# Tuning a minibinder against an NTF2-related export protein

The target is the NTF2-related export protein from *Plectus sambesii*.

Target sequence: MAASQAMIEADAAVCQAALKFSKLYYDAFDRRRNVVNKMYTDSASLVWNGEAVVGRDNIATFLDNLPDSEHSLKSLDSQTVNDQVMNGQKTMLLLSAGTVMYSGRQRSFSQTIILVNEGEVWKIASDRFRFID

Starting binder: MVVKEVTVNGITATIREEEVGVSAELRDEDGEEDMYFILTEDGILFLFYFHDALDDEDFMEKLEAAYEEAKAEAEEILRRRR

This is the structural model for those sequences.
Amino acid sequence: MAASQAMIEADAAVCQAALKFSKLYYDAFDRRRNVVNKMYTDSASLVWNGEAVVGRDNIATFLDNLPDSEHSLKSLDSQTVNDQVMNGQKTMLLLSAGTVMYSGRQRSFSQTIILVNEGEVWKIASDRFRFID
Amino acid sequence: MVVKEVTVNGITATIREEEVGVSAELRDEDGEEDMYFILTEDGILFLFYFHDALDDEDFMEKLEAAYEEAKAEAEEILRRRR
């Protein structure tokens, strides 16, 4: 069926976009930390190991104060969310896990990111990060 | 994958034919990826961009020009595959 094939192709595109976004995000986080805030919406929220931070400027300050990092992504799951549930706003859920090196110490982590479409550009509206080791 | 590159205002777009459509990676003169999109028959499906000059109108003009050229090339590639 044509609709079935279009749905399969859209799922593949979501997966490809999620992988690319994650690569850009962690690369920027590790190499250009000071610009990562541009990837968040104005009113985005972050919960980092239980510490809540609200707003792009506050997130920028919080992330800048974290030690230098090197992320190694081990898994990534992604899916879009039904527009009807999100009041017509297109959203994508990312579930990532892997390891991160902070100050020479390797930690395992999991992270949940909700991306929203703002105009034509996808940005982070919600971010939850935690160590899991 | 077929790869075509175009450079506009020092920004290089690498355009790839994908199974799902056509993708483009736009890199500045420092080699940093500033924009990425996936184009399908239904239009731009995803657009991510990331640059430290969102408030820099000169850079934004350069990036927009490169984006429009990359998009035009991607649209032609997509049209030809069908």

Every structure and outcome here is a computer model's best guess, and none has been measured.

## p.Glu18Tyr and p.Tyr36Asp

The first mutant makes two changes to the starting binder, our initial baseline. Binder Glu18 rests against target Gln16 from a loop, while Tyr36, on strand 4, hydrogen-bonds to the same glutamine and leans on target Lys20.

The pair is expected to hurt badly and is dropped. The model cannot place the mutant with confidence. Losing the tyrosine's contacts could matter, but neither change can be blamed alone.

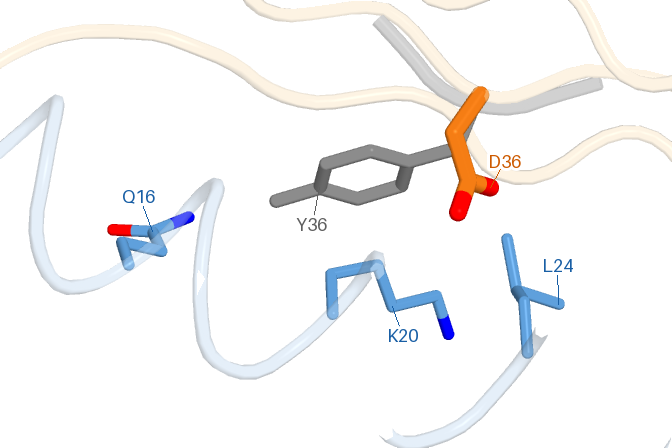
p.Tyr36Asp overlaid on the baseline pose, with the old side chain in gray, the new one in orange and target Gln16, Lys20 and Leu24 in blue. Only one of the repeated predictions is pictured each time, with dashes for its possible hydrogen bonds; the text follows the consensus of the predictions, so the two can differ.

## p.Leu47Tyr

Binder Leu47, on strand 5, touches target Glu120 and Val121, and its backbone hydrogen-bonds to that of target Trp122.

With tyrosine here, the design is much less likely to bind, by the model, so leucine stays. No reliable binding position emerges. The bulky ring may keep the two backbones from pairing.

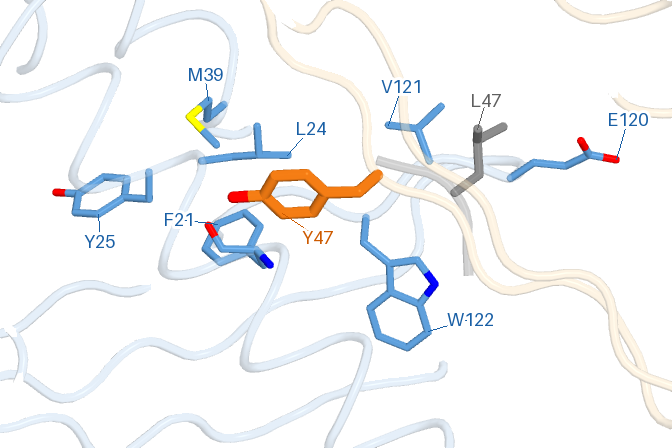
p.Leu47Tyr overlaid on the baseline pose, near target Glu120, Val121 and Trp122.

## p.Phe50Ala

From a binder loop, Phe50 reaches target Arg32, Val35 and Met39. Alanine trims it to a methyl group.

This mutant is expected to be a far weaker binder and is set aside. Its placement is uncertain, but a methyl probably covers too little of the greasy patch around target Met39.

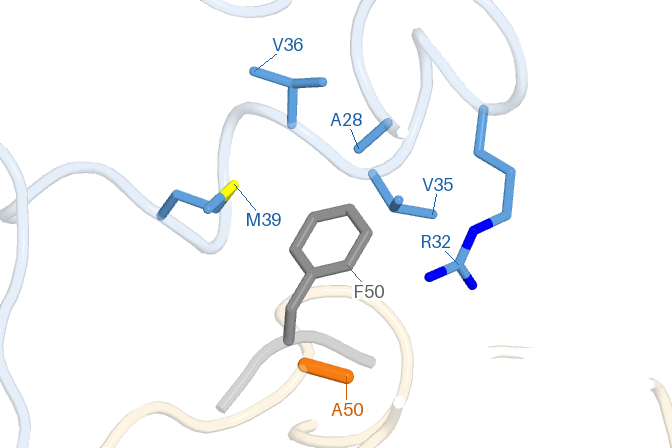
p.Phe50Ala overlaid on the baseline pose, beside target Arg32, Val35 and Met39.

## p.Glu25Arg

Glu25, on binder strand 3, lies against target Lys20 and forms a salt bridge with it. Arginine reverses its charge.

The reversal is expected to hurt a great deal, and the baseline stands. The model finds no convincing complex, plausibly because arginine and the target's lysine repel each other.

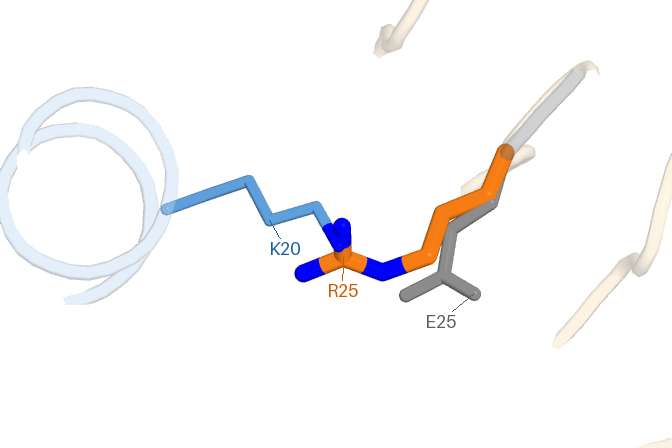
p.Glu25Arg overlaid on the baseline pose, next to target Lys20.

## p.Phe48Tyr

Binder Phe48, on strand 5, nestles among target Ala17, Phe21 and Trp122. Tyrosine adds a hydroxyl to its ring.

The result is expected to be a weaker binder, so phenylalanine remains. There is no dependable structure to inspect, though burying a polar group among these nonpolar neighbors is likely costly.

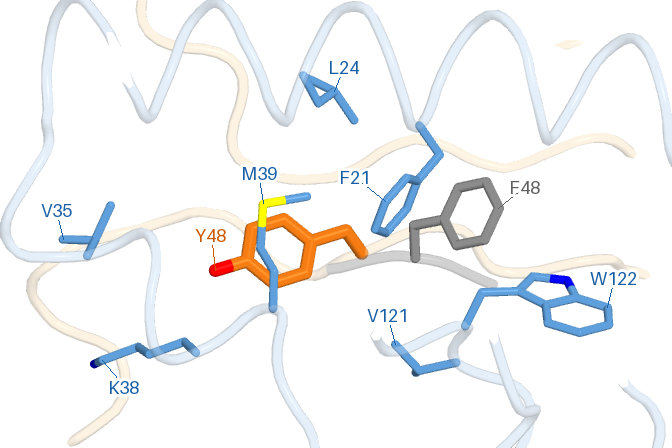
p.Phe48Tyr with target Phe21, Leu24, Met39 and Trp122.

## p.Leu47Glu

This change puts an acid in place of binder Leu47, which lies against target Glu120 and Val121 and pairs its backbone with Trp122.

By the model, the mutant is less likely to bind, and leucine is kept. Where the binder would sit is unclear. A negative charge beside target Glu120 is probably unwelcome, and glutamate is a poor partner for the oily Val121.

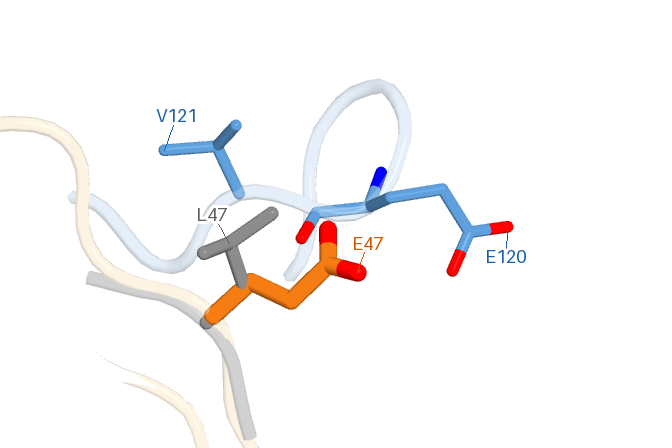
p.Leu47Glu beside target Glu120 and Val121.

## p.Tyr36Trp

Binder Tyr36, with its hydrogen bond to target Gln16 and its contact with Lys20, now becomes the larger tryptophan.

This change is expected to help, and the mutant becomes the baseline. Trp36 gives up the hydrogen bond but touches target Ala17 as well as Lys20, so broader coverage of the helix may explain the gain in this setting.

Its binder neighbors adjust too. Arg27 no longer sits near the like charge of target Lys20, which could ease repulsion. Glu25 stops pressing on that lysine, and Ile38 loses touch with target Ala17.

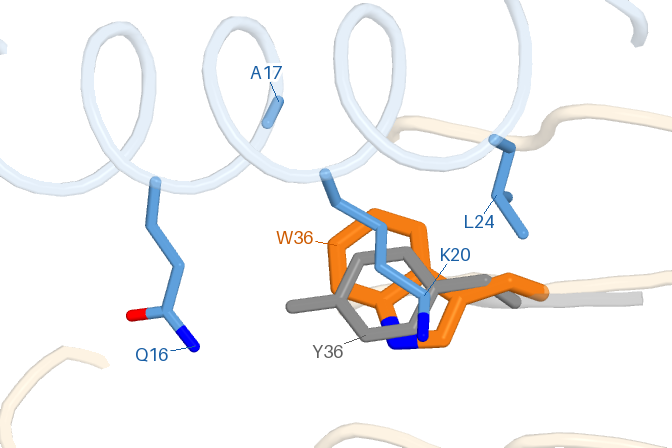
p.Tyr36Trp with target Gln16, Ala17, Lys20 and Leu24.

## p.Phe46Gln

Phe46, on binder strand 5, spreads over a broad nonpolar surface made of target Ala13, Val14, Ala17, Met92 and Trp122. Glutamine replaces the ring with a flexible, polar side chain.

A much weaker binder is expected, and the change is discarded. The model no longer settles on a trustworthy arrangement of the two proteins. Presumably an amide would have to shed water to enter this patch and would get little in return.

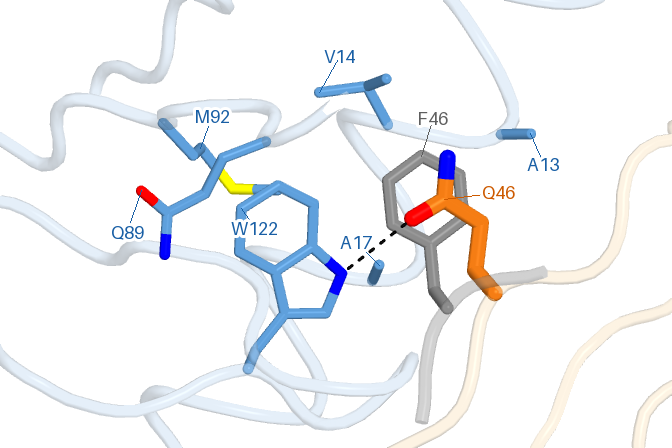
p.Phe46Gln among target Ala13, Val14, Ala17, Met92 and Trp122.

## p.Ile38Leu and p.Phe46Tyr

Binder Ile38, on strand 4, only grazes target Gln16 in the baseline, and here it becomes its isomer leucine. At the same time binder Phe46, the ring against target Ala13, Val14, Ala17, Met92 and Trp122, gains a hydroxyl.

Together they make the design more likely to bind, by the model, and both join Trp36 in the baseline. Leu38 now rests on target Ala13, while Tyr46 lets go of that alanine and keeps its other partners. Farther off, binder Glu32 picks up a salt bridge to target Arg31.

The two side chains may share the surface more comfortably, with an aromatic ring still covering target Met92 and Trp122. Since they arrive together, neither can take the credit alone.

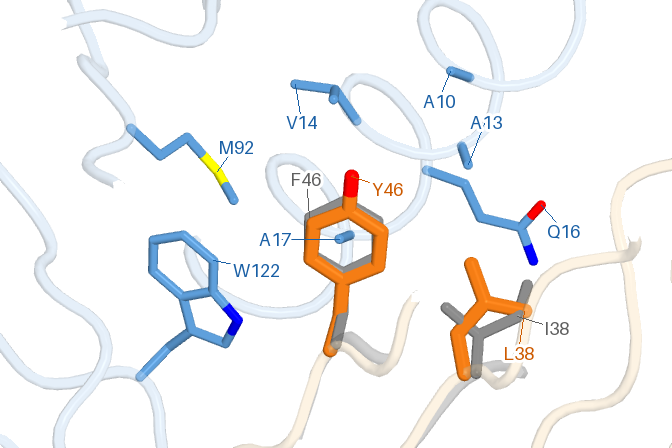
p.Phe46Tyr and p.Ile38Leu with target Ala13, Val14, Gln16, Ala17, Met92 and Trp122.

## p.Trp36Tyr

Binder Trp36 lies across target Ala17 and Lys20. This mutant restores the original tyrosine, now in the company of Leu38 and Tyr46.

It is expected to be a stronger binder and takes over as the baseline. Tyr36 touches only target Lys20, so the contacts do not explain the gain. Tryptophan is favored in the starting design and tyrosine here, which suggests that the preferred ring depends on what occupies binder positions 38 and 46. An earlier choice can be worth revisiting once its neighbors change.

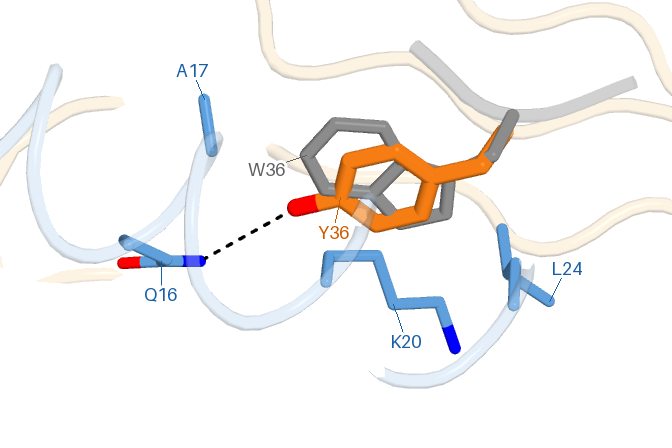
p.Trp36Tyr with target Gln16, Ala17, Lys20 and Leu24.

## p.Tyr46Val and p.Phe50Pro

Two binder rings give way to smaller residues. In the current baseline, Tyr46 covers target Ala17, Met92 and Trp122, and Phe50 sits against target Phe21, Leu24 and Met39.

The combination is expected to hurt severely, and neither change is kept. The binder shifts on the target. Val46 makes backbone hydrogen bonds with target Glu120 and Trp122, and Pro50 meets target Ala28, Val35, Val36 and Met39. Binder Asp55 gains a salt bridge to target Lys38, while Glu32 stops leaning on target Arg32. Binder Leu45 comes to rest on target Trp122 but loses its hydrogen bond there and its contact with Glu120.

The new interactions apparently cannot make up for two lost aromatic rings, though the share of each change is unknown.

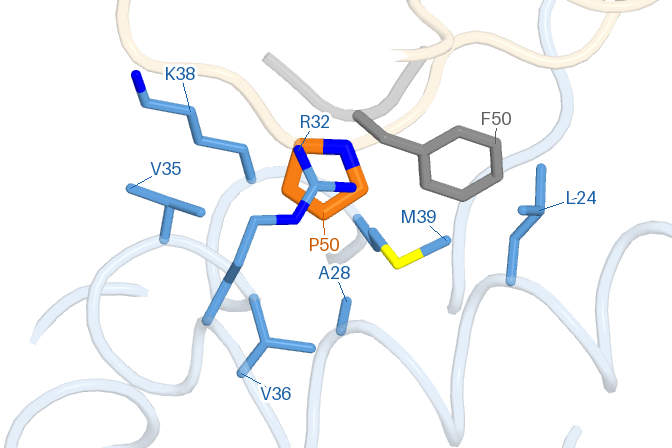
p.Phe50Pro with target Leu24, Ala28, Val35, Val36 and Met39.

## p.Phe48Tyr on the current baseline

Binder Phe48 still sits among target Ala17, Phe21 and Trp122. Tyrosine is now tried alongside Leu38 and Tyr46.

The model rates this mutant far less likely to bind, so the baseline holds. Tyr48 keeps the same neighbors and adds target Leu24. Binder Phe50 reaches target Arg32, while Glu32 loses its salt bridge to target Arg31. Tyrosine has now fared poorly in both backgrounds, probably because its hydroxyl lacks a partner in this nonpolar pocket.

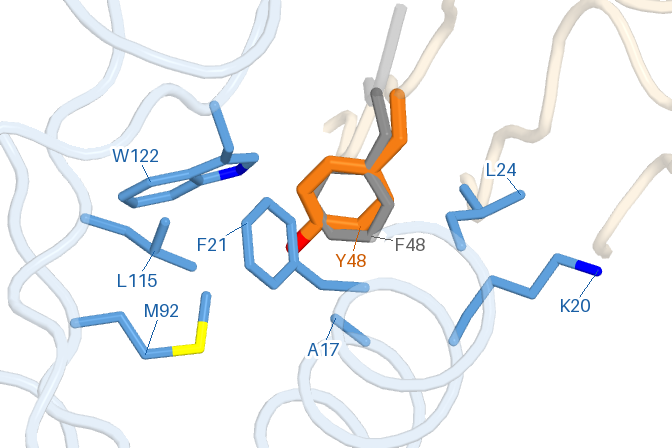
p.Phe48Tyr among target Ala17, Phe21, Leu24 and Trp122.

## p.Glu25Met

Binder Glu25 rests on target Lys20 and pairs with its charge. Methionine offers a similarly flexible side chain that is neutral and greasy.

The change is expected to make little difference and is not carried forward. Met25 touches target Leu24 instead of the lysine. Binder Tyr36 also reaches that leucine, Thr40 meets target Ala13, and Phe50 gains a backbone hydrogen bond to target Arg32. Salt bridges from binder Glu32 to target Arg31 and from binder Glu33 to target Lys20 disappear.

The added contacts may roughly offset the lost charge pairs. That suggests the trouble with arginine at this position is its positive charge more than the missing glutamate.

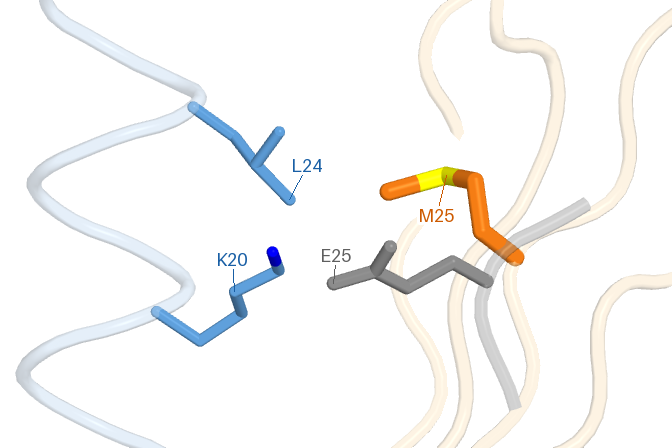
p.Glu25Met beside target Lys20 and Leu24.

## p.Leu38Lys

Binder Leu38 now lies against target Ala13 and Gln16. Lysine brings a longer chain with a charged tip.

This mutant is expected to be a much weaker binder, and leucine stays. The model gives no clear picture of the complex. A charge is probably hard to accommodate against the small nonpolar residues on this face of the target's helix.

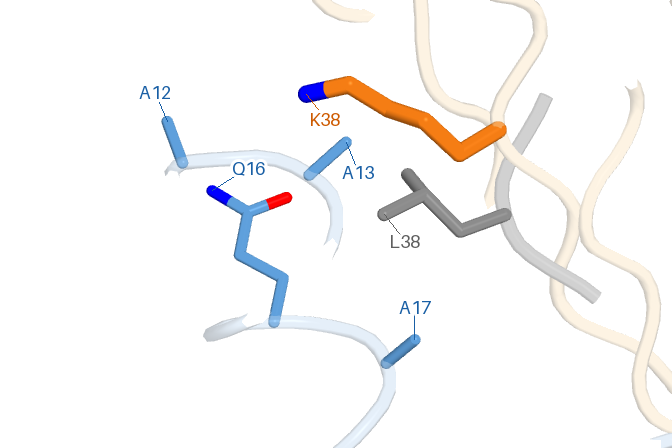
p.Leu38Lys near target Ala12, Ala13, Gln16 and Ala17.

## p.Phe48Val

The ring of binder Phe48 spans target Ala17, Phe21 and Trp122. Valine is also nonpolar and is common in strands, but it is much shorter.

The swap is expected to hurt considerably and is rejected. Val48 reaches only target Phe21, losing Ala17 and Trp122. It likely leaves much of the pocket empty.

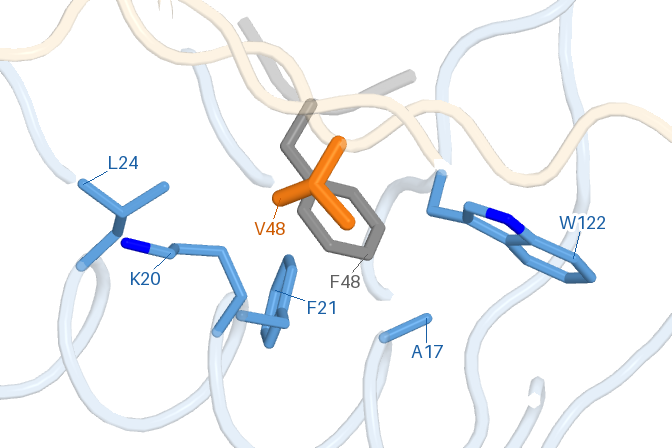
p.Phe48Val with target Ala17, Phe21, Leu24 and Trp122.

## p.Leu45Ala

Leu45, on binder strand 5, leans on target Glu120 and makes a backbone hydrogen bond to target Trp122. Alanine removes most of its side chain.

By the model, the trimmed design is less likely to bind, so Leu45 remains. Ala45 keeps the hydrogen bond but no longer touches target Glu120, which also loses its salt bridge with binder Lys71. Binder Leu38 parts from target Gln16, although Tyr46 gains target Ala13 and Val14, and Phe48 gains target Leu24. The leucine's bulk may help steady the interface around the target's Glu120 loop.

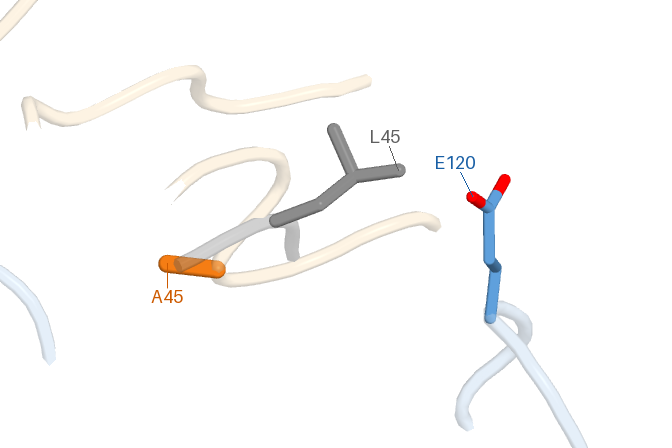
p.Leu45Ala next to target Glu120.

## p.Phe48Leu

Here binder Phe48, between target Ala17, Phe21 and Trp122, becomes leucine, which is larger than valine but has no ring.

A far weaker binder is expected, and phenylalanine is retained. The model cannot say with confidence how this mutant docks. Taken with valine and tyrosine, the result suggests a pocket that favors a large, flat, wholly nonpolar side chain.

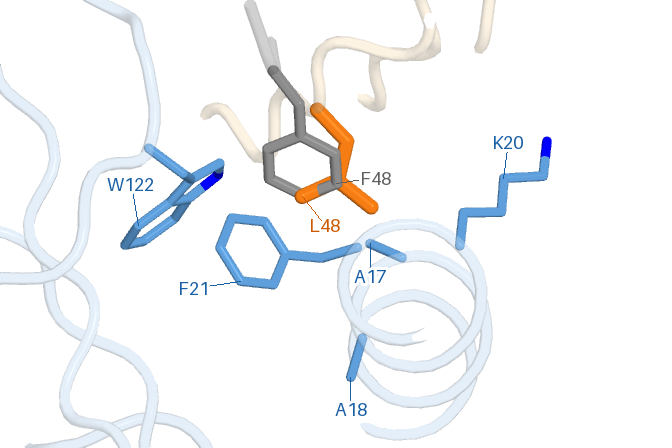
p.Phe48Leu with target Ala17, Ala18, Phe21 and Trp122.

## The design with p.Ile38Leu and p.Phe46Tyr

The best design overall is the baseline reached after p.Trp36Tyr. With position 36 back at tyrosine, it differs from the start only by p.Ile38Leu and p.Phe46Tyr. It is expected to be a far stronger binder than the starting design, and the model is confident about its interface.

Final binder: MVVKEVTVNGITATIREEEVGVSAELRDEDGEEDMYFLLTEDGILYLFYFHDALDDEDFMEKLEAAYEEAKAEAEEILRRRR

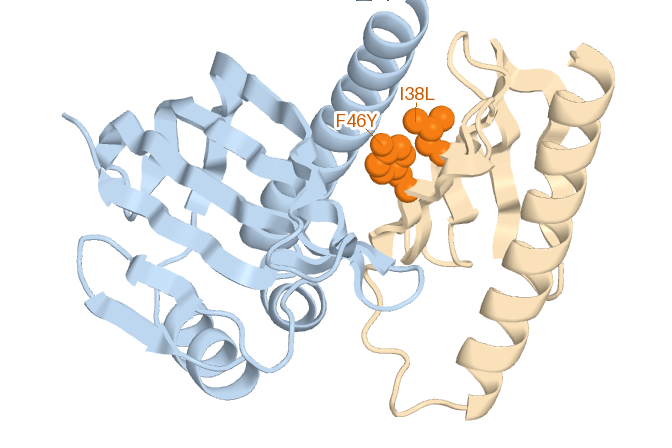
The whole final complex, with the target in pale blue, the binder in pale orange and the changed side chains, Leu38 and Tyr46, as orange spheres.

## What this target wants from a binder

The predictions favor an interface built on binder strand 5 and the loop after it, with aromatic rings at positions 46, 48 and 50. Phenylalanine at 48, against target Ala17, Phe21 and Trp122, is preferred over tyrosine, valine and leucine. Position 46 accepts phenylalanine or tyrosine over target Met92 and Trp122, and Phe50 covers target Phe21, Leu24 and Met39.

Leucine is favored at binder positions 45 and 47, where the side chains meet target Glu120 and the backbone hydrogen-bonds to target Trp122. Along the target's first helix, the model prefers a nonpolar residue at binder position 38 and a ring at 36, with Leu38 and Tyr36 doing best alongside Tyr46.

Around this core, the binder's acids at 25, 32, 33, 34 and 52 face target Lys20, Arg31, Arg32 and Lys38, and binder Lys71 pairs with target Glu120. Of these binder residues only Glu25 is varied, and neutral methionine is predicted to serve about as well.

The predictions argue against positive charge at binder positions 25 or 38, an acid or a bulky ring at 47, a hydroxyl at 48, glutamine at 46, and smaller side chains at 45, 48 or 50.